Q: What surface of the target does the binder cover?

A: It covers a patch of the bacterial chemotaxis protein CheW made mostly of strands, where hydrophobic side chains lie among charged ones.

Q: The CheW sequence is: MLAQTFDTADLHEAAIEIIAFEIGGQQFCVRTTAVREIRGWSKSTPLPGSPHEVMGMMNLRGSIIPIVNMASKLGMAPSEPDARSAVIVAEVQSAVIGLLVDRVADILTVEAKVVQPTPEMRGSFTGGYVTGVLATAQGMICFLDLDRMFAGFTLDEEAA

The starting binder, an 87-residue minibinder, is: MRPEVARYIVERVAELAREVVGREVTGFSVSVRPYHVTLARSLPDGIIVRALGFVDEEEEGFYYRILLVVRFPDGSIDVRITNGYRR

The two are predicted to dock like this:
Amino acid sequence: MLAQTFDTADLHEAAIEIIAFEIGGQQFCVRTTAVREIRGWSKSTPLPGSPHEVMGMMNLRGSIIPIVNMASKLGMAPSEPDARSAVIVAEVQSAVIGLLVDRVADILTVEAKVVQPTPEMRGSFTGGYVTGVLATAQGMICFLDLDRMFAGFTLDEEAA
Amino acid sequence: MRPEVARYIVERVAELAREVVGREVTGFSVSVRPYHVTLARSLPDGIIVRALGFVDEEEEGFYYRILLVVRFPDGSIDVRITNGYRR
């Protein structure tokens, strides 16, 4: 019988605040501590040579921030952004990235101990980028690991 | 976060909540962190109001971004996102 425990670094914090959002009909979340701001989607043009998942750029007080289509990044069927689409501006290690999601779903505070680990599944990006799951009255919410998801991400990889 | 900045965010959230709910919303629980404020209020008729105010303080003022989520008893959700600058 395996004990469900979080290792470690967040033991001093009993509650976690999250933003839940939808991508491809599935709910995901990140901690509010990773989020710099949230904006509605507006169309823009990506820089030449950007990776295909980059939908455009935004200006955050003088810095140019890429907007990444999260459905594309997760290997899901892409959908066109619409009026409900949102950009979650997150700090990932030393970079700031706009995460384009289908819509914001909720703001929640949960106890860290109720987050359950995901099964380890080889070759699954959902399993590889998801560090935990939450069961709620509205369904399951998958906790994203943005650092792993964007490891090695670069804006200029394919300069034209 | 300075108390007067947090109070301004609470006031802005209350204004947005009133627009969505159609009446005054008071009695928020408020949690203040260095870079954001969380507000929550469950009304007796089953409306749930939650908000996050993100704040980026500077020497001369602050930028703010507010996410408001209102859940109604029928399961419908109204989401509002607003930004601003306050000197």

How are its variants judged?

A: Each step is compared with the parent sequence, meaning the best design so far. All structures and outcomes here are computed, and none is measured.

Q: What happens when binder Arg65 changes to Tyr and Arg71 to Asn?

A: Both sit on strand 4, where Arg65 forms a salt bridge with target Glu37 and Arg71 with target Asp106. The pair is predicted to be damaging. No reliable binding arrangement emerges; losing the charge pairs may be responsible, but neither change is isolated.

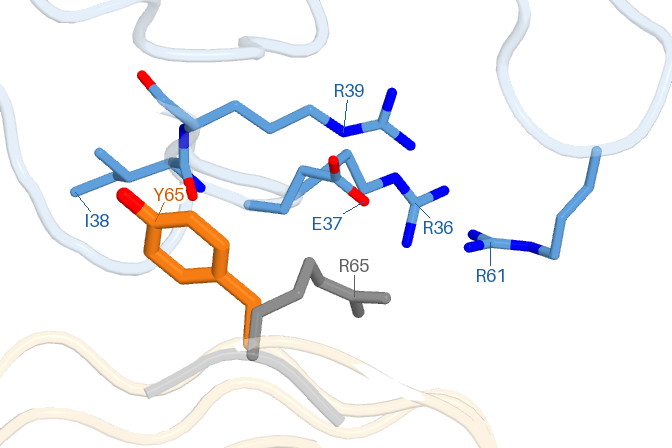
Binder Arg65 to Tyr is overlaid on the parent's pose, with the old side chain gray, the new one orange, and target residues including Glu37 and Arg39 blue. In every panel, a dashed line is a polar contact in that particular model; the text follows the consensus of the predictions, so the two can differ.

Q: What about binder Ile81 to Leu?

A: Ile81, on strand 5, rests against target Ile38 and Arg39. Predicted affinity decreases, and the binder's placement becomes uncertain. Since the two side chains are equal in size, their branching probably matters.

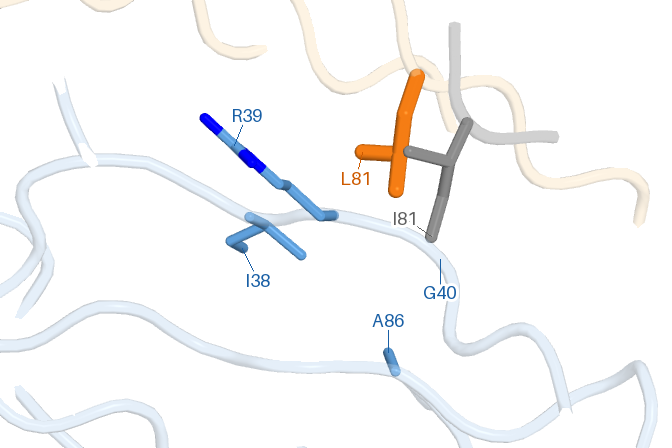
Binder Ile81 to Leu is shown beside target Ile38 and Arg39.

Q: And binder Leu67 to Tyr?

A: Leu67, on strand 4, touches target Val104 and Ile107. The change is computed to be unfavorable, with no dependable model of the complex. A larger ring bearing a hydroxyl may fit poorly against these hydrophobic residues.

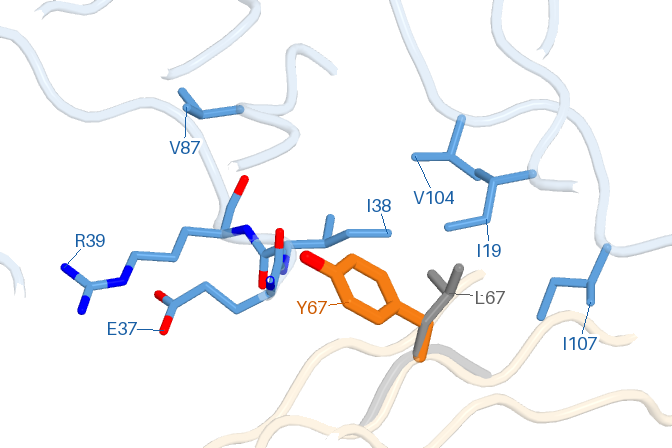
Binder Leu67 to Tyr is overlaid on the parent's pose near target Val104 and Ile107.

Q: How does binder Thr38 to Ser fare?

A: Thr38, on strand 2, lies against target Glu17 and hydrogen bonds to it. The modelled interface improves greatly, and this becomes the parent sequence. Serine keeps the hydrogen bond while the binder shifts, bringing its Val69 against target Asp106 and its Val79 against target Val104. Binder His36 loses a hydrogen bond to target Thr32, and binder Arg50 a salt bridge to Asp106. Removing the methyl group may let the sheet settle more comfortably.

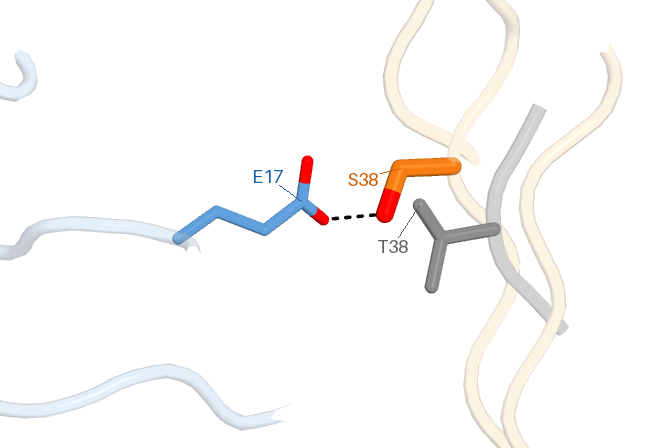
Binder Thr38 to Ser is shown with target Glu17.

Q: With Ser38 in place, what does binder Leu52 to Ala do?

A: Leu52, on strand 3, nestles among target Ile19, Thr32 and Ile107. Predicted affinity decreases sharply, and the binder has no convincing placement. Alanine is probably too short to fill this space.

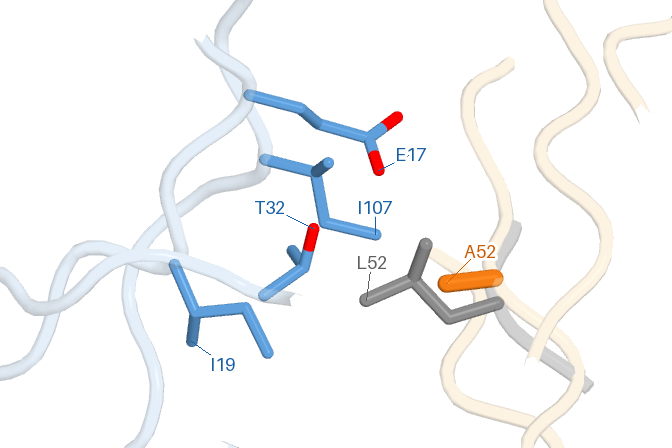
Binder Leu52 to Ala appears among target Ile19, Thr32 and Ile107.

Q: What follows from binder Val79 to Arg?

A: Val79, on strand 5, touches target Val104. The modelled interface deteriorates. Arginine hydrogen bonds to the backbone of target Val104 and Ala105, and other contacts appear, but binder Ile81 loses its packing against target Ile38. The new polar contacts may not repay that hydrophobic loss.

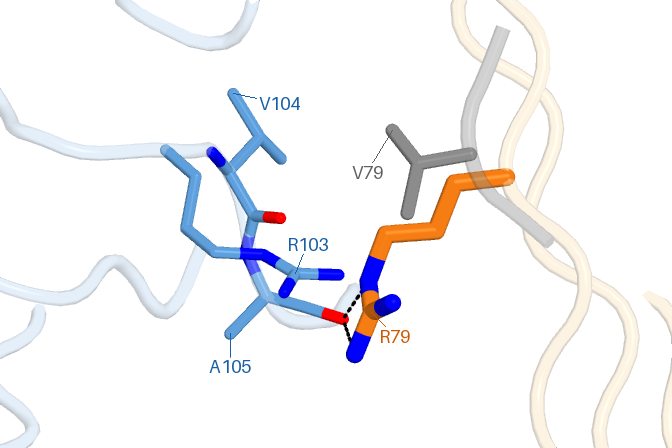
Binder Val79 to Arg is shown near target Val104 and Ala105.

Q: What about binder Phe54 to Val together with Asp56 to Ser?

A: On strand 3, Phe54 covers target Val35, Arg36, Glu37 and Ile38, while Asp56 forms a salt bridge with target Arg61. This step is predicted to be highly damaging and leaves the complex poorly defined. Lost ring packing, lost charge pairing or both could account for it.

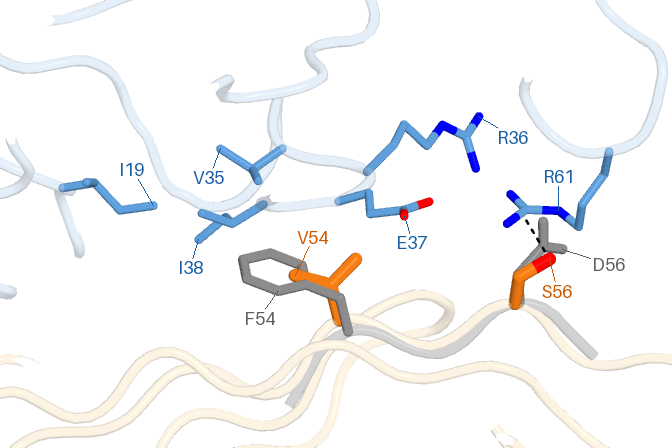
Binder Phe54 to Val and Asp56 to Ser appear with target Val35 through Ile38 and Arg61.

Q: And binder Leu52 to Asn?

A: The leucine contacts target Ile19, Thr32 and Ile107. Replacing it is computed to be very unfavorable, with no trustworthy binding arrangement. Asparagine is close to leucine in size but polar, so together with alanine it suggests a need for hydrophobic bulk.

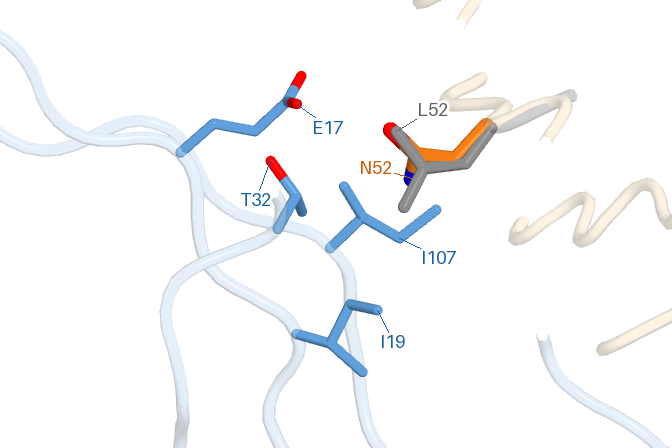
Binder Leu52 to Asn is overlaid on the parent's pose near target Ile19, Thr32 and Ile107.

Q: What does binder Val69 to Arg do?

A: Val69, on strand 4, lies against target Asp106 and Ile107. Predicted affinity decreases greatly, and the new contacts cannot be reliably assigned. Although aspartate could offer a charge partner, arginine may be too long and polar beside Ile107.

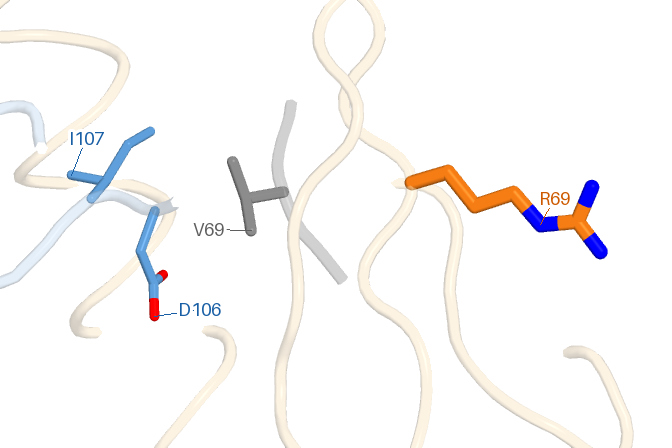
Binder Val69 to Arg is overlaid on the parent's pose beside target Asp106 and Ile107.

Q: How about binder Phe54 to Glu with Val69 to Ile?

A: Phe54 spans target Val35 through Ile38, and Val69 meets target Asp106 and Ile107. The combination is predicted to be severely damaging, leaving the binder's position unresolved. Exchanging a ring for a negative charge near target Glu37 is a plausible cause, though the larger isoleucine may contribute.

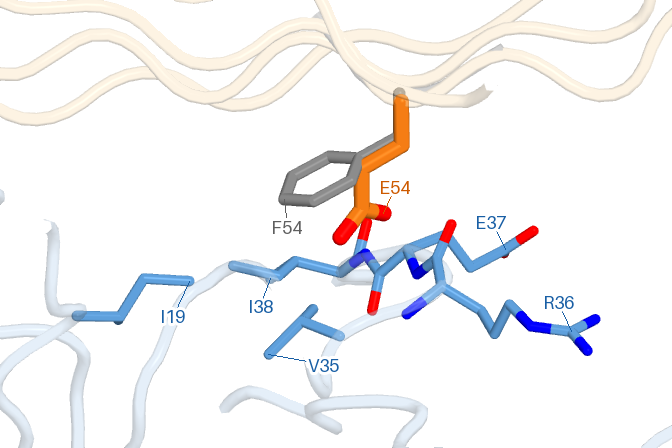
Binder Phe54 to Glu is overlaid on the parent's pose near target Val35 through Ile38.

Q: What if binder Phe54 changes to Leu alone?

A: The ring lies across that same target stretch, Val35 through Ile38. The modelled interface deteriorates markedly. Leucine reaches only Ile38, the binder shifts, and some packing against target Arg39 and Arg61 disappears. Hydrophobicity alone seems insufficient without the ring's broad surface.

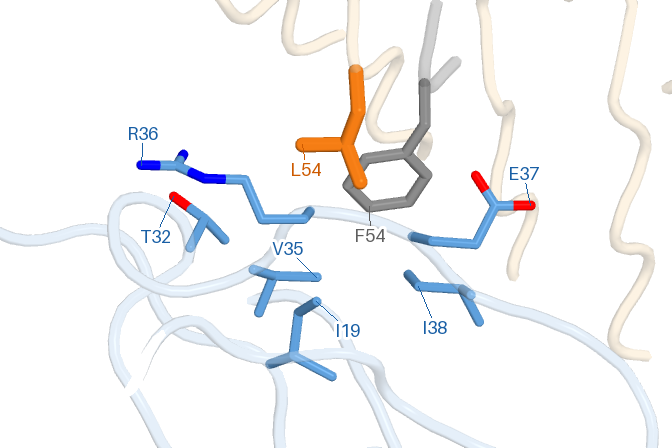
Binder Phe54 to Leu appears with target Ile19 and Val35 through Ile38.

Q: What comes of binder Tyr35 to Arg with Ile77 to Val?

A: Tyr35, in a loop, has no consistent target contact, and Ile77, on strand 5, only grazes target Ala105 and Asp106. Predicted affinity increases greatly, and both changes enter the parent sequence. Arg35 forms a salt bridge with target Glu91, despite lying near the like charge of target Arg36, while Val77 just brushes Ala105. The salt bridge is a likely contributor, but the two effects cannot be separated.

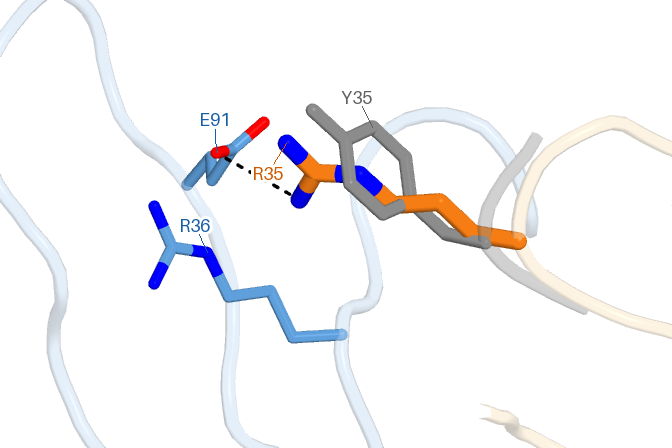
Binder Tyr35 to Arg is shown with target Arg36 and Glu91.

Q: On that background, what about binder Arg65 to Ser?

A: Arg65 pairs with target Glu37 but also lies close to the positive charges of target Arg39 and Arg61. The change is predicted to be advantageous and joins the parent sequence. Serine still touches Glu37 and hydrogen bonds to the backbone of target Ile38. Binder Phe54 and Leu67 now reach target Ile19, and binder Val79 regains a contact with target Val104 lost in the previous step. Less repulsion and less bulk probably allow a closer fit, which the large tyrosine in the earlier pair may not offer.

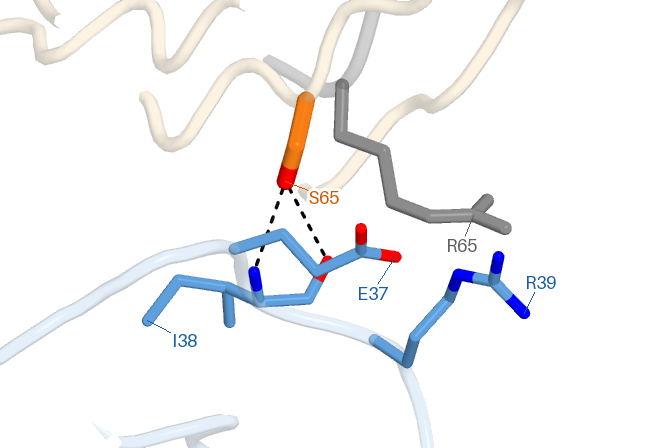
Binder Arg65 to Ser appears beside target Glu37, Ile38 and Arg39.

Q: How does binder His36 to Tyr compare?

A: His36, on strand 2, hydrogen bonds to target Glu17. The change is predicted to be tolerated, without a clear gain, so the parent sequence stays. Tyrosine keeps that bond and adds packing and a hydrogen bond with target Thr32. The contacts do not explain why this brings no benefit.

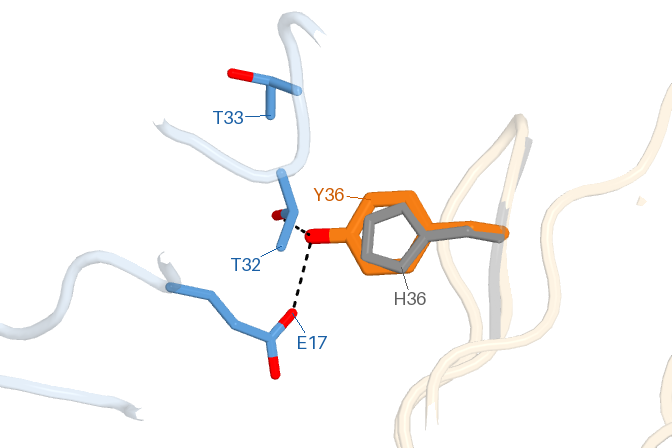
Binder His36 to Tyr is shown with target Glu17 and Thr32.

Q: And binder Val30 to Ile with His36 to Lys?

A: Val30, on strand 1, makes no lasting target contact, while His36 bonds to target Glu17. Predicted affinity is essentially unchanged, and neither change is kept. Lysine forms a salt bridge with Glu17 and a hydrogen bond with target Thr32, and Ile30 gains no regular partner. Position 36 appears to accept several hydrogen bond donors.

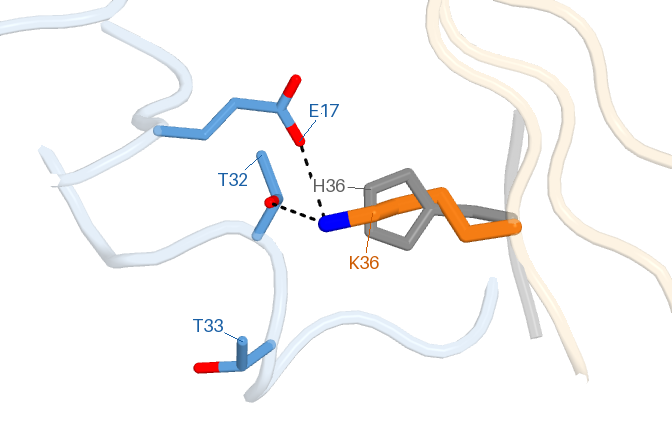
Binder His36 to Lys appears near target Glu17 and Thr32.

Q: What does binder Tyr63 to Gln do?

A: Tyr63, on strand 4, leans against target Arg61. The change is computed to be neutral, and the parent sequence keeps tyrosine. Glutamine also rests on Arg61, suggesting that this contact does not require a ring.

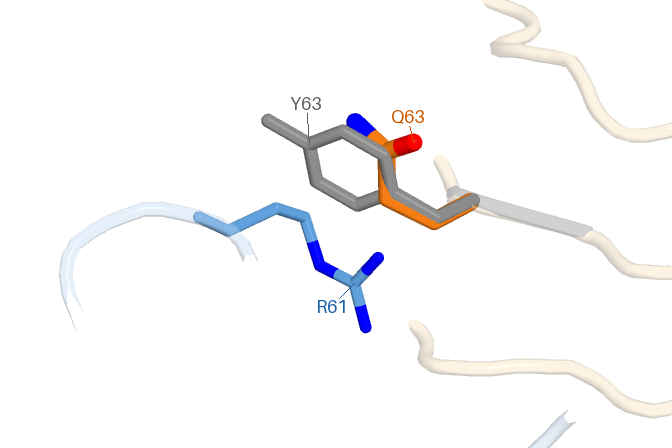
Binder Tyr63 to Gln is shown beside target Arg61.

Q: Which design ranks best overall?

A: It carries Tyr35 to Arg, Thr38 to Ser, Arg65 to Ser and Ile77 to Val. Its interface is confidently modelled, and it ranks far above the start in the predictions. Its sequence is: MRPEVARYIVERVAELAREVVGREVTGFSVSVRPRHVSLARSLPDGIIVRALGFVDEEEEGFYYSILLVVRFPDGSVDVRITNGYRR

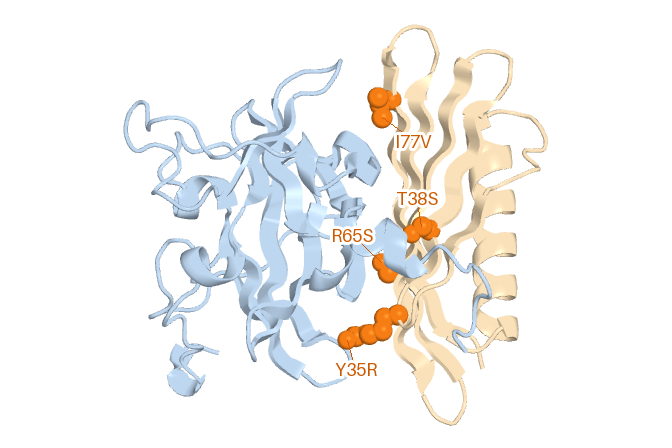
The whole complex shows the target in pale blue and the binder in pale orange, with side chains that differ from the start as orange spheres.

Q: What does this target want from a binder?

A: The predictions favor a hydrophobic center over target Ile19, Ile38, Val104 and Ile107. On the binder, that means a broad ring at Phe54, aliphatic bulk at Leu52 and Leu67, and beta-branched residues at Val69, Val79 and Ile81. Small hydroxyl side chains are favored at binder positions 38 and 65, bonding to target Glu17 and the Ile38 backbone.

Around this center, binder Arg35, Asp56 and Arg71 pair with target Glu91, Arg61 and Asp106 respectively, although none is assessed alone. Binder positions 36 and 63 accept some polar alternatives. The predictions disfavor shrinking the central side chains or making them polar or charged, even where new hydrogen bonds form.